User: What surface does this minibinder cover on ORR12, a two-component response regulator from rice?

Target: MSSPHVLVVDDTLVDRHVVSMALMRHNVRVTAVESVMQALMFLDSEHDVNMIVSDYCMPDMTGYDLLMEVKKSPKLAHLPVVIASSDNIPERIRKCLDGGAKDYILKPVKIVDLPRILNYI

Starting binder: SFLKKLENAVKYYRDEGEPDEIAIRVLFKVFLELLQKGDRKAAEITAKVIYKEFKDKIGDPIYKKEREAAKKAAESKGLLDVFKLALPNN

Predicted starting complex, target first:
């Protein structure tokens, strides 16, 4: 079986590399992009992504905006979306989960969290 | 701040008991991206953190590919002075 492929979406340079490194150490293939628009452009092409891990606060569009675009697309709606955010805001967490995110986790993404996150695939 | 995010990443790996190799490789990936973009100020900040925290380790042969990639990116962008902040003996 091929290893899982996760699309990481985070405009924060350091955080993007920290989460990508954690995933790669669990034998996950990682594509990392800096914005919702870059993520949607990648997903519009032929790809083998199994999961999206996205920050919430990004320029122009949020991780919630990405979640909504993914879930409304017949091609993409099956993809699990996990929001990884620095902000522990109960209303935002509820909104993301109600919108169909599989999880909302606080950054930094911990190594102990990875088996749970990857089980959503 | 950008500096604070770098310092927090190093602290995170140390607090988790990870070998310094993990932090070093993350910092090299950050440094490489900034050099490739030509972002002098952020690359300088990153270089100084690398040197401050890991000067005694970053010369290890296991990081040769990371050092060579960073040097090549710095050369192409006129940032060799910034590269030397992280790796003054290379």
């Amino acid at each position: 079986m091929s290893s899982p492929h996760v699309l990481v979406v985070d405009d924060t340079l350091v955080d993007r590399h920290v989460v990508s490194m954690a995933l790669m150490r669990h034998n996950v293939r990682v594509t990392a992009v800096e914005s919702v628009m870059q993520a949607l452009m990648f997903l519009d092409s032929e790809h083998d992504v199994n999961m999206i891990v996205s920050d919430y606060c990004m320029p122009d569009m949020t991780g919630y905006d990405l979640l909504m675009e993914v879930k409304k697309s017949p091609k993409l709606a099956h993809l699990p979306v996990v929001i990884a955010s620095s902000d522990n805001i109960p209303e935002r967490i509820r909104k993301c989960l109600d919108g169909g995110a599989k999880d909302y986790i606080l950054k930094p993404v911990k190594i102990v969290d990875l088996p749970r996150i990857l089980n959503y695939i | 701040s950008f500096l604070k995010k770098l310092e927090n990443a190093v602290k995170y790996y140390r607090d988790e008991g990870e070998p310094d190799e993990i932090a070093i490789r993350v910092l090299f990936k950050v440094f490489l991206e900034l050099l490739q973009k030509g972002d002098r100020k952020a690359a300088e900040i990153t270089a100084k953190v690398i040197y401050k925290e890991f000067k005694d380790k970053i010369g290890d042969p296991i990081y040769k590919k990371e050092r060579e990639a960073a040097k090549k990116a710095a050369e192409s962008k006129g940032l060799l002075d910034v590269f030397k902040l992280a790796l003054p003996n290379n």

Advisor: It covers a helical face bearing target L13, V14, H17, V18 and M21, bordered by charged D15, R16, R25 and E34, and a neighbouring loop around P108. The binder's first two helices supply the contacts. All structures and outcomes here are computed, and no binding has been measured. Each variant is compared with the working design, the best so far.

User: What do I22→V and L34→T do to the starting binder?

Advisor: Predicted binding is unchanged, so neither replacement is kept. Binder V22 rests against target R25 as isoleucine does, while the smaller, polar T34 nearly loses target L13. Binder F2 picks up that leucine, but Y12 and Y13 lose their contacts.

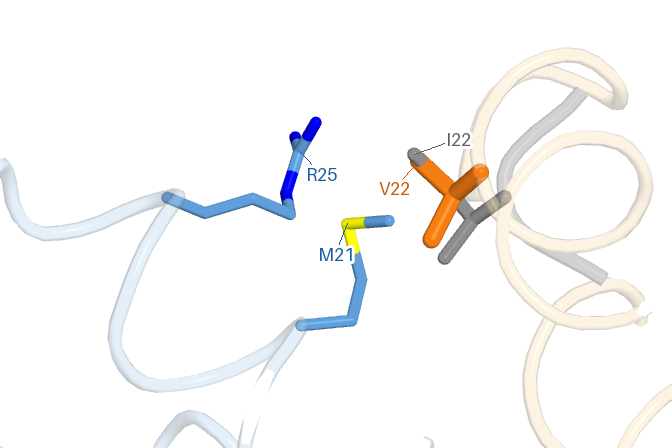
Binder I22→V beside target M21 and R25, with the old side chain gray, the new one orange and target residues blue. Throughout, dashed lines are the polar contacts of just the one model drawn; the text goes by what most predictions agree on, which may be fewer bonds.

User: And K5→Y with V26→Q?

Advisor: The predicted effect is strongly negative. In the working design, binder K5 lies against target T12 and V14 and pairs with D15, while binder V26 covers target H17 and M21. The variant cannot be placed reliably, so its contacts are unknown. A bulky ring at 5 or a polar amide at 26 may fit poorly, but their effects cannot be separated.

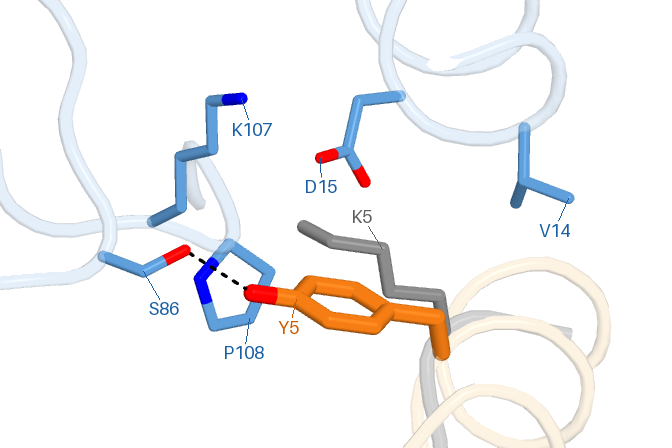
Binder K5→Y near target V14, D15 and P108, with the old binder overlaid on the new pose.

User: How about K29→N and V30→Q?

Advisor: The pair is predicted to be tolerated, without gain. Binder position 29 gives up target H17 and M21. Binder V30 touches target L13, V14 and H17, whereas Q30 keeps only V14 and hydrogen-bonds to its backbone. The binder shifts and its K5 gains a hydrogen bond to target T12, so new polar contacts may offset the lost packing.

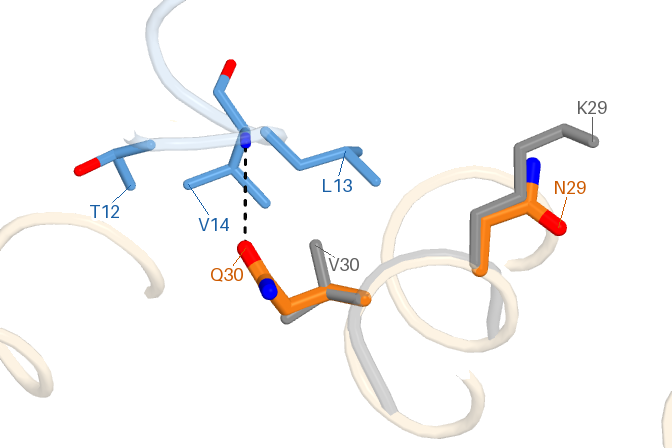
Binder V30→Q and K29→N near target T12, L13 and V14, with the old binder overlaid on the new pose.

User: What does K5→R do?

Advisor: It comes out level in the prediction. Arginine preserves lysine's positive charge and long stem, so it still lies along target T12 and V14 and forms the salt bridge to D15. The working design keeps lysine.

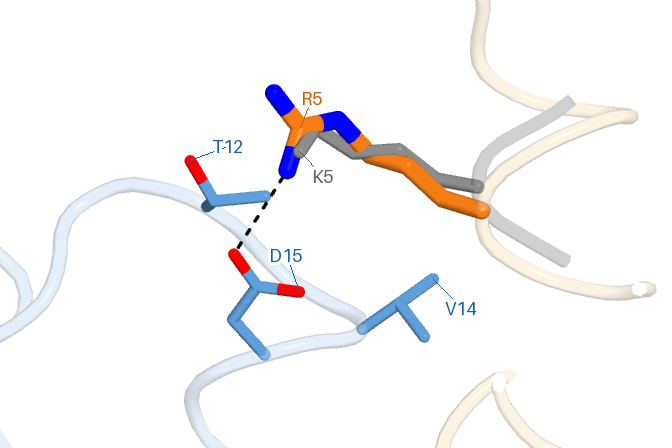
Binder K5→R with target T12, V14 and D15.

User: And Y13→V?

Advisor: Predicted binding stays about the same. Binder Y13 reaches target V18, while the shorter valine finds no lasting partner. Binder Y12 gains packing against target V109, and binder E16 hydrogen-bonds to the backbone of target I111, which may compensate.

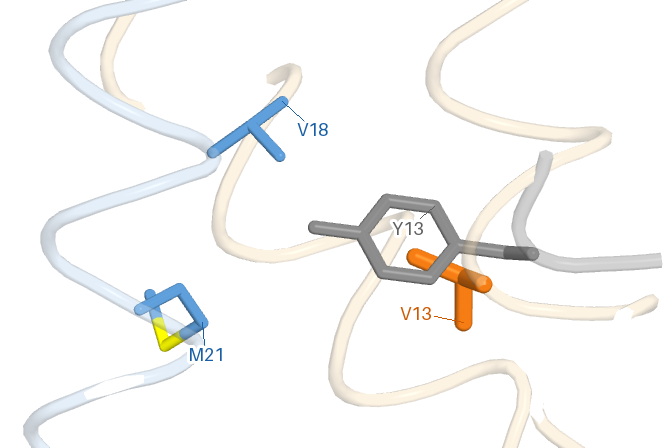
Binder Y13→V with target V18 and M21.

User: What happens with V30→T?

Advisor: The predicted effect is probably negative, so valine stays. Binder T30 retains target L13 but loses V14 and H17. Threonine has nearly valine's shape, with a hydroxyl in place of a methyl, and that hydroxyl may lack a partner here. The longer glutamine, in its shifted pose, does find a hydrogen bond.

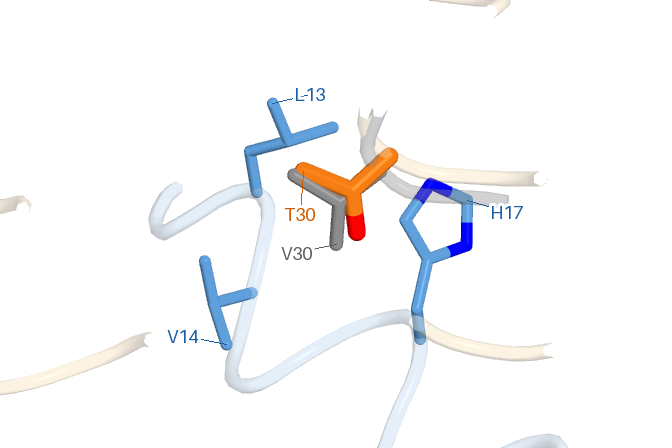
Binder V30→T with target L13, V14 and H17.

User: What about K29→G?

Advisor: Predicted binding is improved, and G29 enters the working design. Binder K29 lies against target H17 and M21, whereas glycine only grazes H17, so the contacts alone do not explain the gain. Although glycine usually destabilizes a helix, removing a long, charged side chain may let this one settle more comfortably against the target.

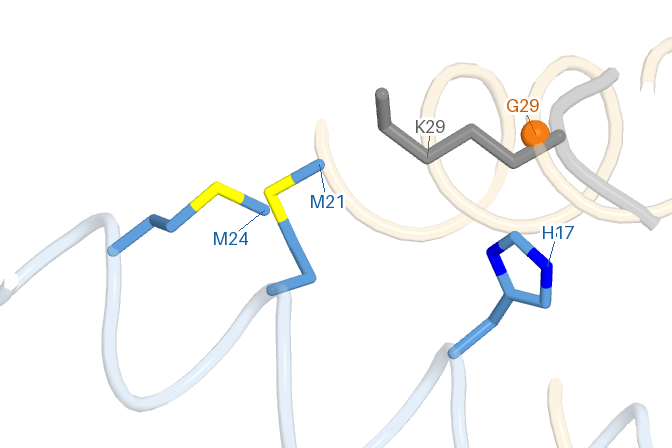
Binder K29→G with target H17, M21 and M24.

User: How do F2→L and K5→Q fare on that background?

Advisor: They come out behind in the prediction and are dropped. Binder L2 hardly reaches target V14, which the phenylalanine ring covers. Binder Q5 keeps target V14 but loses T12 and, being neutral, the salt bridge to D15. Binder Y12 also loses target V18, P108 and its hydrogen bond to V109, while gaining K110. This variant alone cannot assign the cost to either replacement.

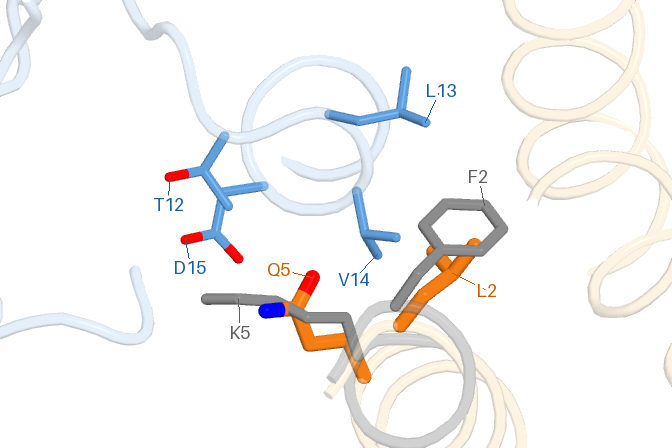
Binder K5→Q and F2→L with target T12, L13, V14 and D15.

User: And binder R25→Y with V26→M?

Advisor: This pair is predicted to be damaging. Binder Y25 leans on target M21, which the arginine only brushes, while binder position 26 loses M21 and keeps target H17 and V18. Binder Y12 also loses its hydrogen bond to target V109. Both variants that replace V26 do worse, hinting that a compact hydrophobic residue suits it, though neither changes it alone.

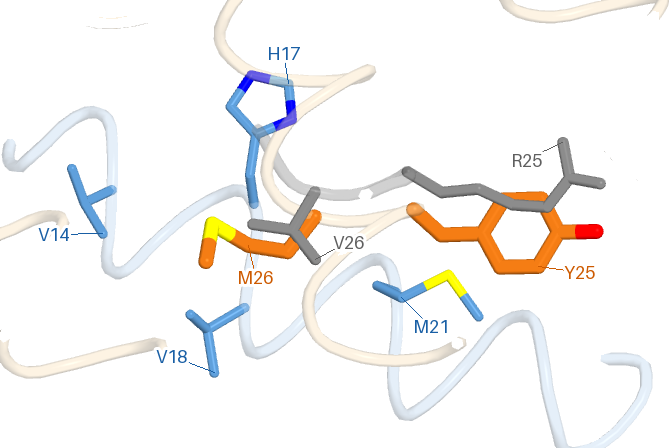
Binder V26→M and R25→Y with target V14, H17, V18 and M21.

User: What of Y12→K and I22→D?

Advisor: The predicted effect is neutral. Binder K12 still touches target V18 and P108 but lacks tyrosine's packing and hydrogen bond at V109. Binder D22 stays against target R25 and adds a salt bridge to it, while binder K5 loses its bridge to target D15. Gains and losses may cancel.

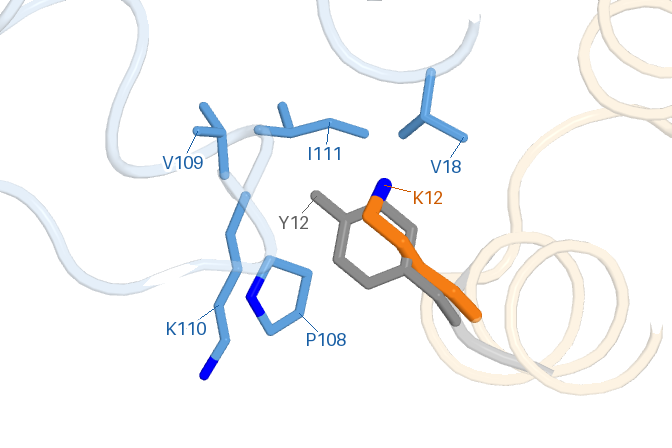
Binder Y12→K with target V18, P108 and V109.

User: And E16→Q with A42→N?

Advisor: The variant ties with the working design by the score. Binder E16 only skims target K110 and I111, and Q16 makes no persistent contact. Binder position 42, on the third helix, engages the target with neither side chain, so there seems little to lose directly.

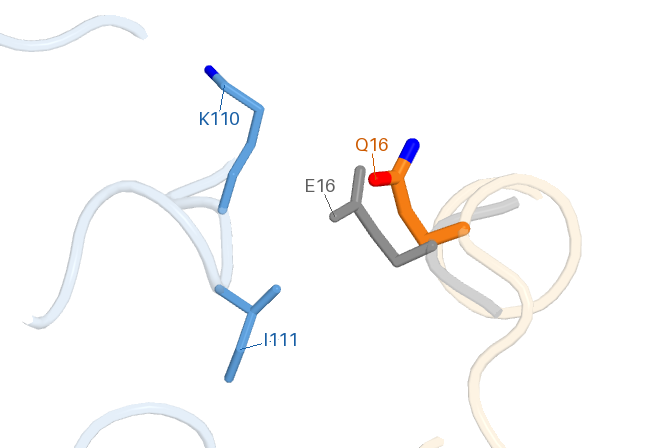
Binder E16→Q with target K110 and I111.

User: What does F2→L do alone?

Advisor: It is predicted to be tolerated, with no advantage, so F2 stays. Leucine trades the ring's packing on target V14 for glancing contact with L13 and V14. This suggests that the earlier setback with K5→Q needs the glutamine, alone or in combination.

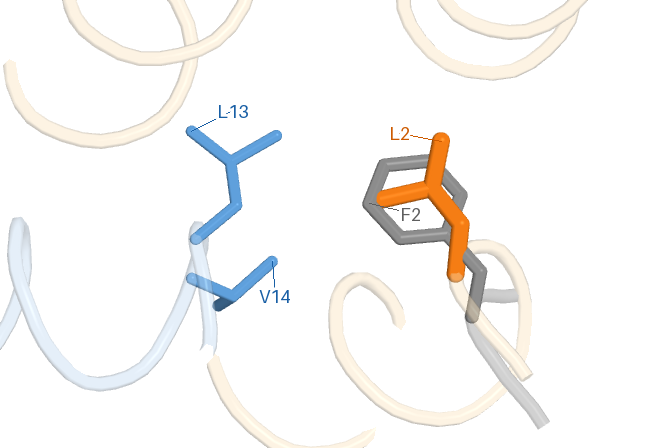
Binder F2→L with target L13 and V14.

User: How about K5→Q with I22→V?

Advisor: This variant comes out slightly ahead in the prediction, and both replacements join G29 in the working design. Binder Q5 again keeps target V14 while losing T12 and D15, and binder V22 preserves the contact with target R25. No new contact explains the small gain. The salt bridge at position 5 appears dispensable, and glutamine's effect seems to depend on the accompanying replacement.

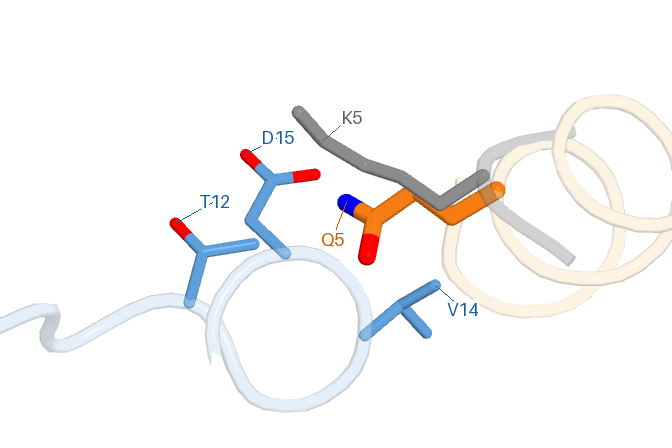
Binder K5→Q with target T12, V14 and D15.

User: And Q5→H with Y13→S?

Advisor: Predicted binding is unchanged, and neither is adopted. Binder H5 stays on target V14 and adds a hydrogen bond to D15. Binder Y13 is by now only marginally in touch with target V18 and M21, so serine's lack of contact may cost little.

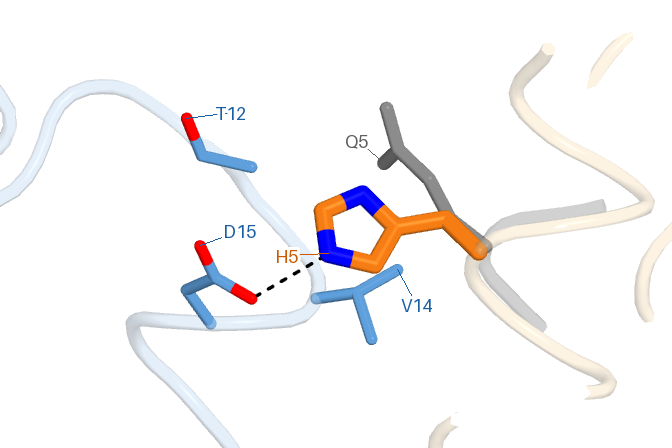
Binder Q5→H with target T12, V14 and D15.

User: What about Y12→F with L34→T?

Advisor: The pair is superior by the score, and both are kept. In the working design, binder Y12 rests on target P108 without hydrogen-bonding to the target, so its hydroxyl may be expendable. F12 keeps P108 and adds target K110, which binder E16 now also meets. Binder T34 largely withdraws from target L13. Since L34→T brings no gain in its earlier pairing, phenylalanine is the likelier contributor, but no variant isolates it.

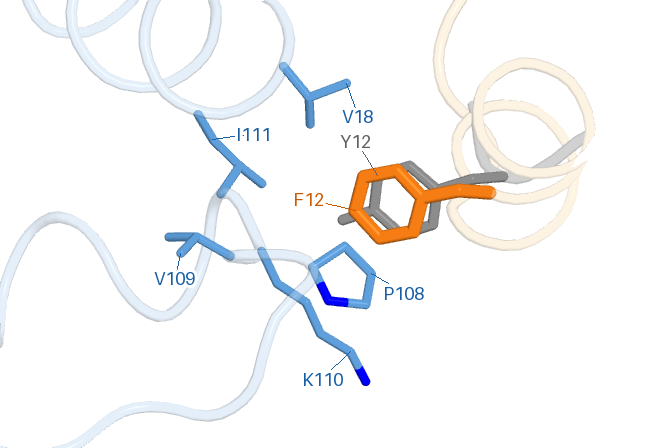
Binder Y12→F with target P108, V109 and K110.

User: Which design is best overall?

Advisor: The one carrying K5→Q, Y12→F, I22→V, K29→G and L34→T. It comes out far ahead of the start in the prediction, with a confidently modelled interface.

Its sequence: SFLKQLENAVKFYRDEGEPDEVAIRVLFGVFLETLQKGDRKAAEITAKVIYKEFKDKIGDPIYKKEREAAKKAAESKGLLDVFKLALPNN

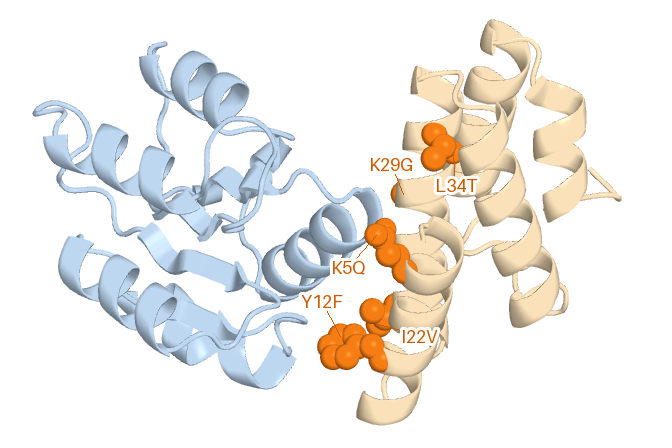
The whole final complex, with the target pale blue, the binder pale orange and side chains that differ from the start as orange spheres.

User: What does this target want from a binder?

Advisor: The predictions favor a hydrophobic centre with charged edges. On the binder's first helix, F2, Q5 and L6 gather around target V14, binder Y13 meets target V18, and an aromatic ring at 12 lies against target P108 and K110. On the second, compact valines at 26 and 30 cover target L13, H17 and M21, and glycine is preferred to lysine at 29, the only gain traced to a single replacement.

At the edges, binder E18, E33 and K37 form salt bridges with target R25, R16 and E34 respectively, although no variant tests them. Binder positions 2, 13, 16 and 22 appear more forgiving. The predictions argue against threonine at 30, with some doubt, and against pairing L2 with Q5, Y25 with M26 and, above all, Y5 with Q26.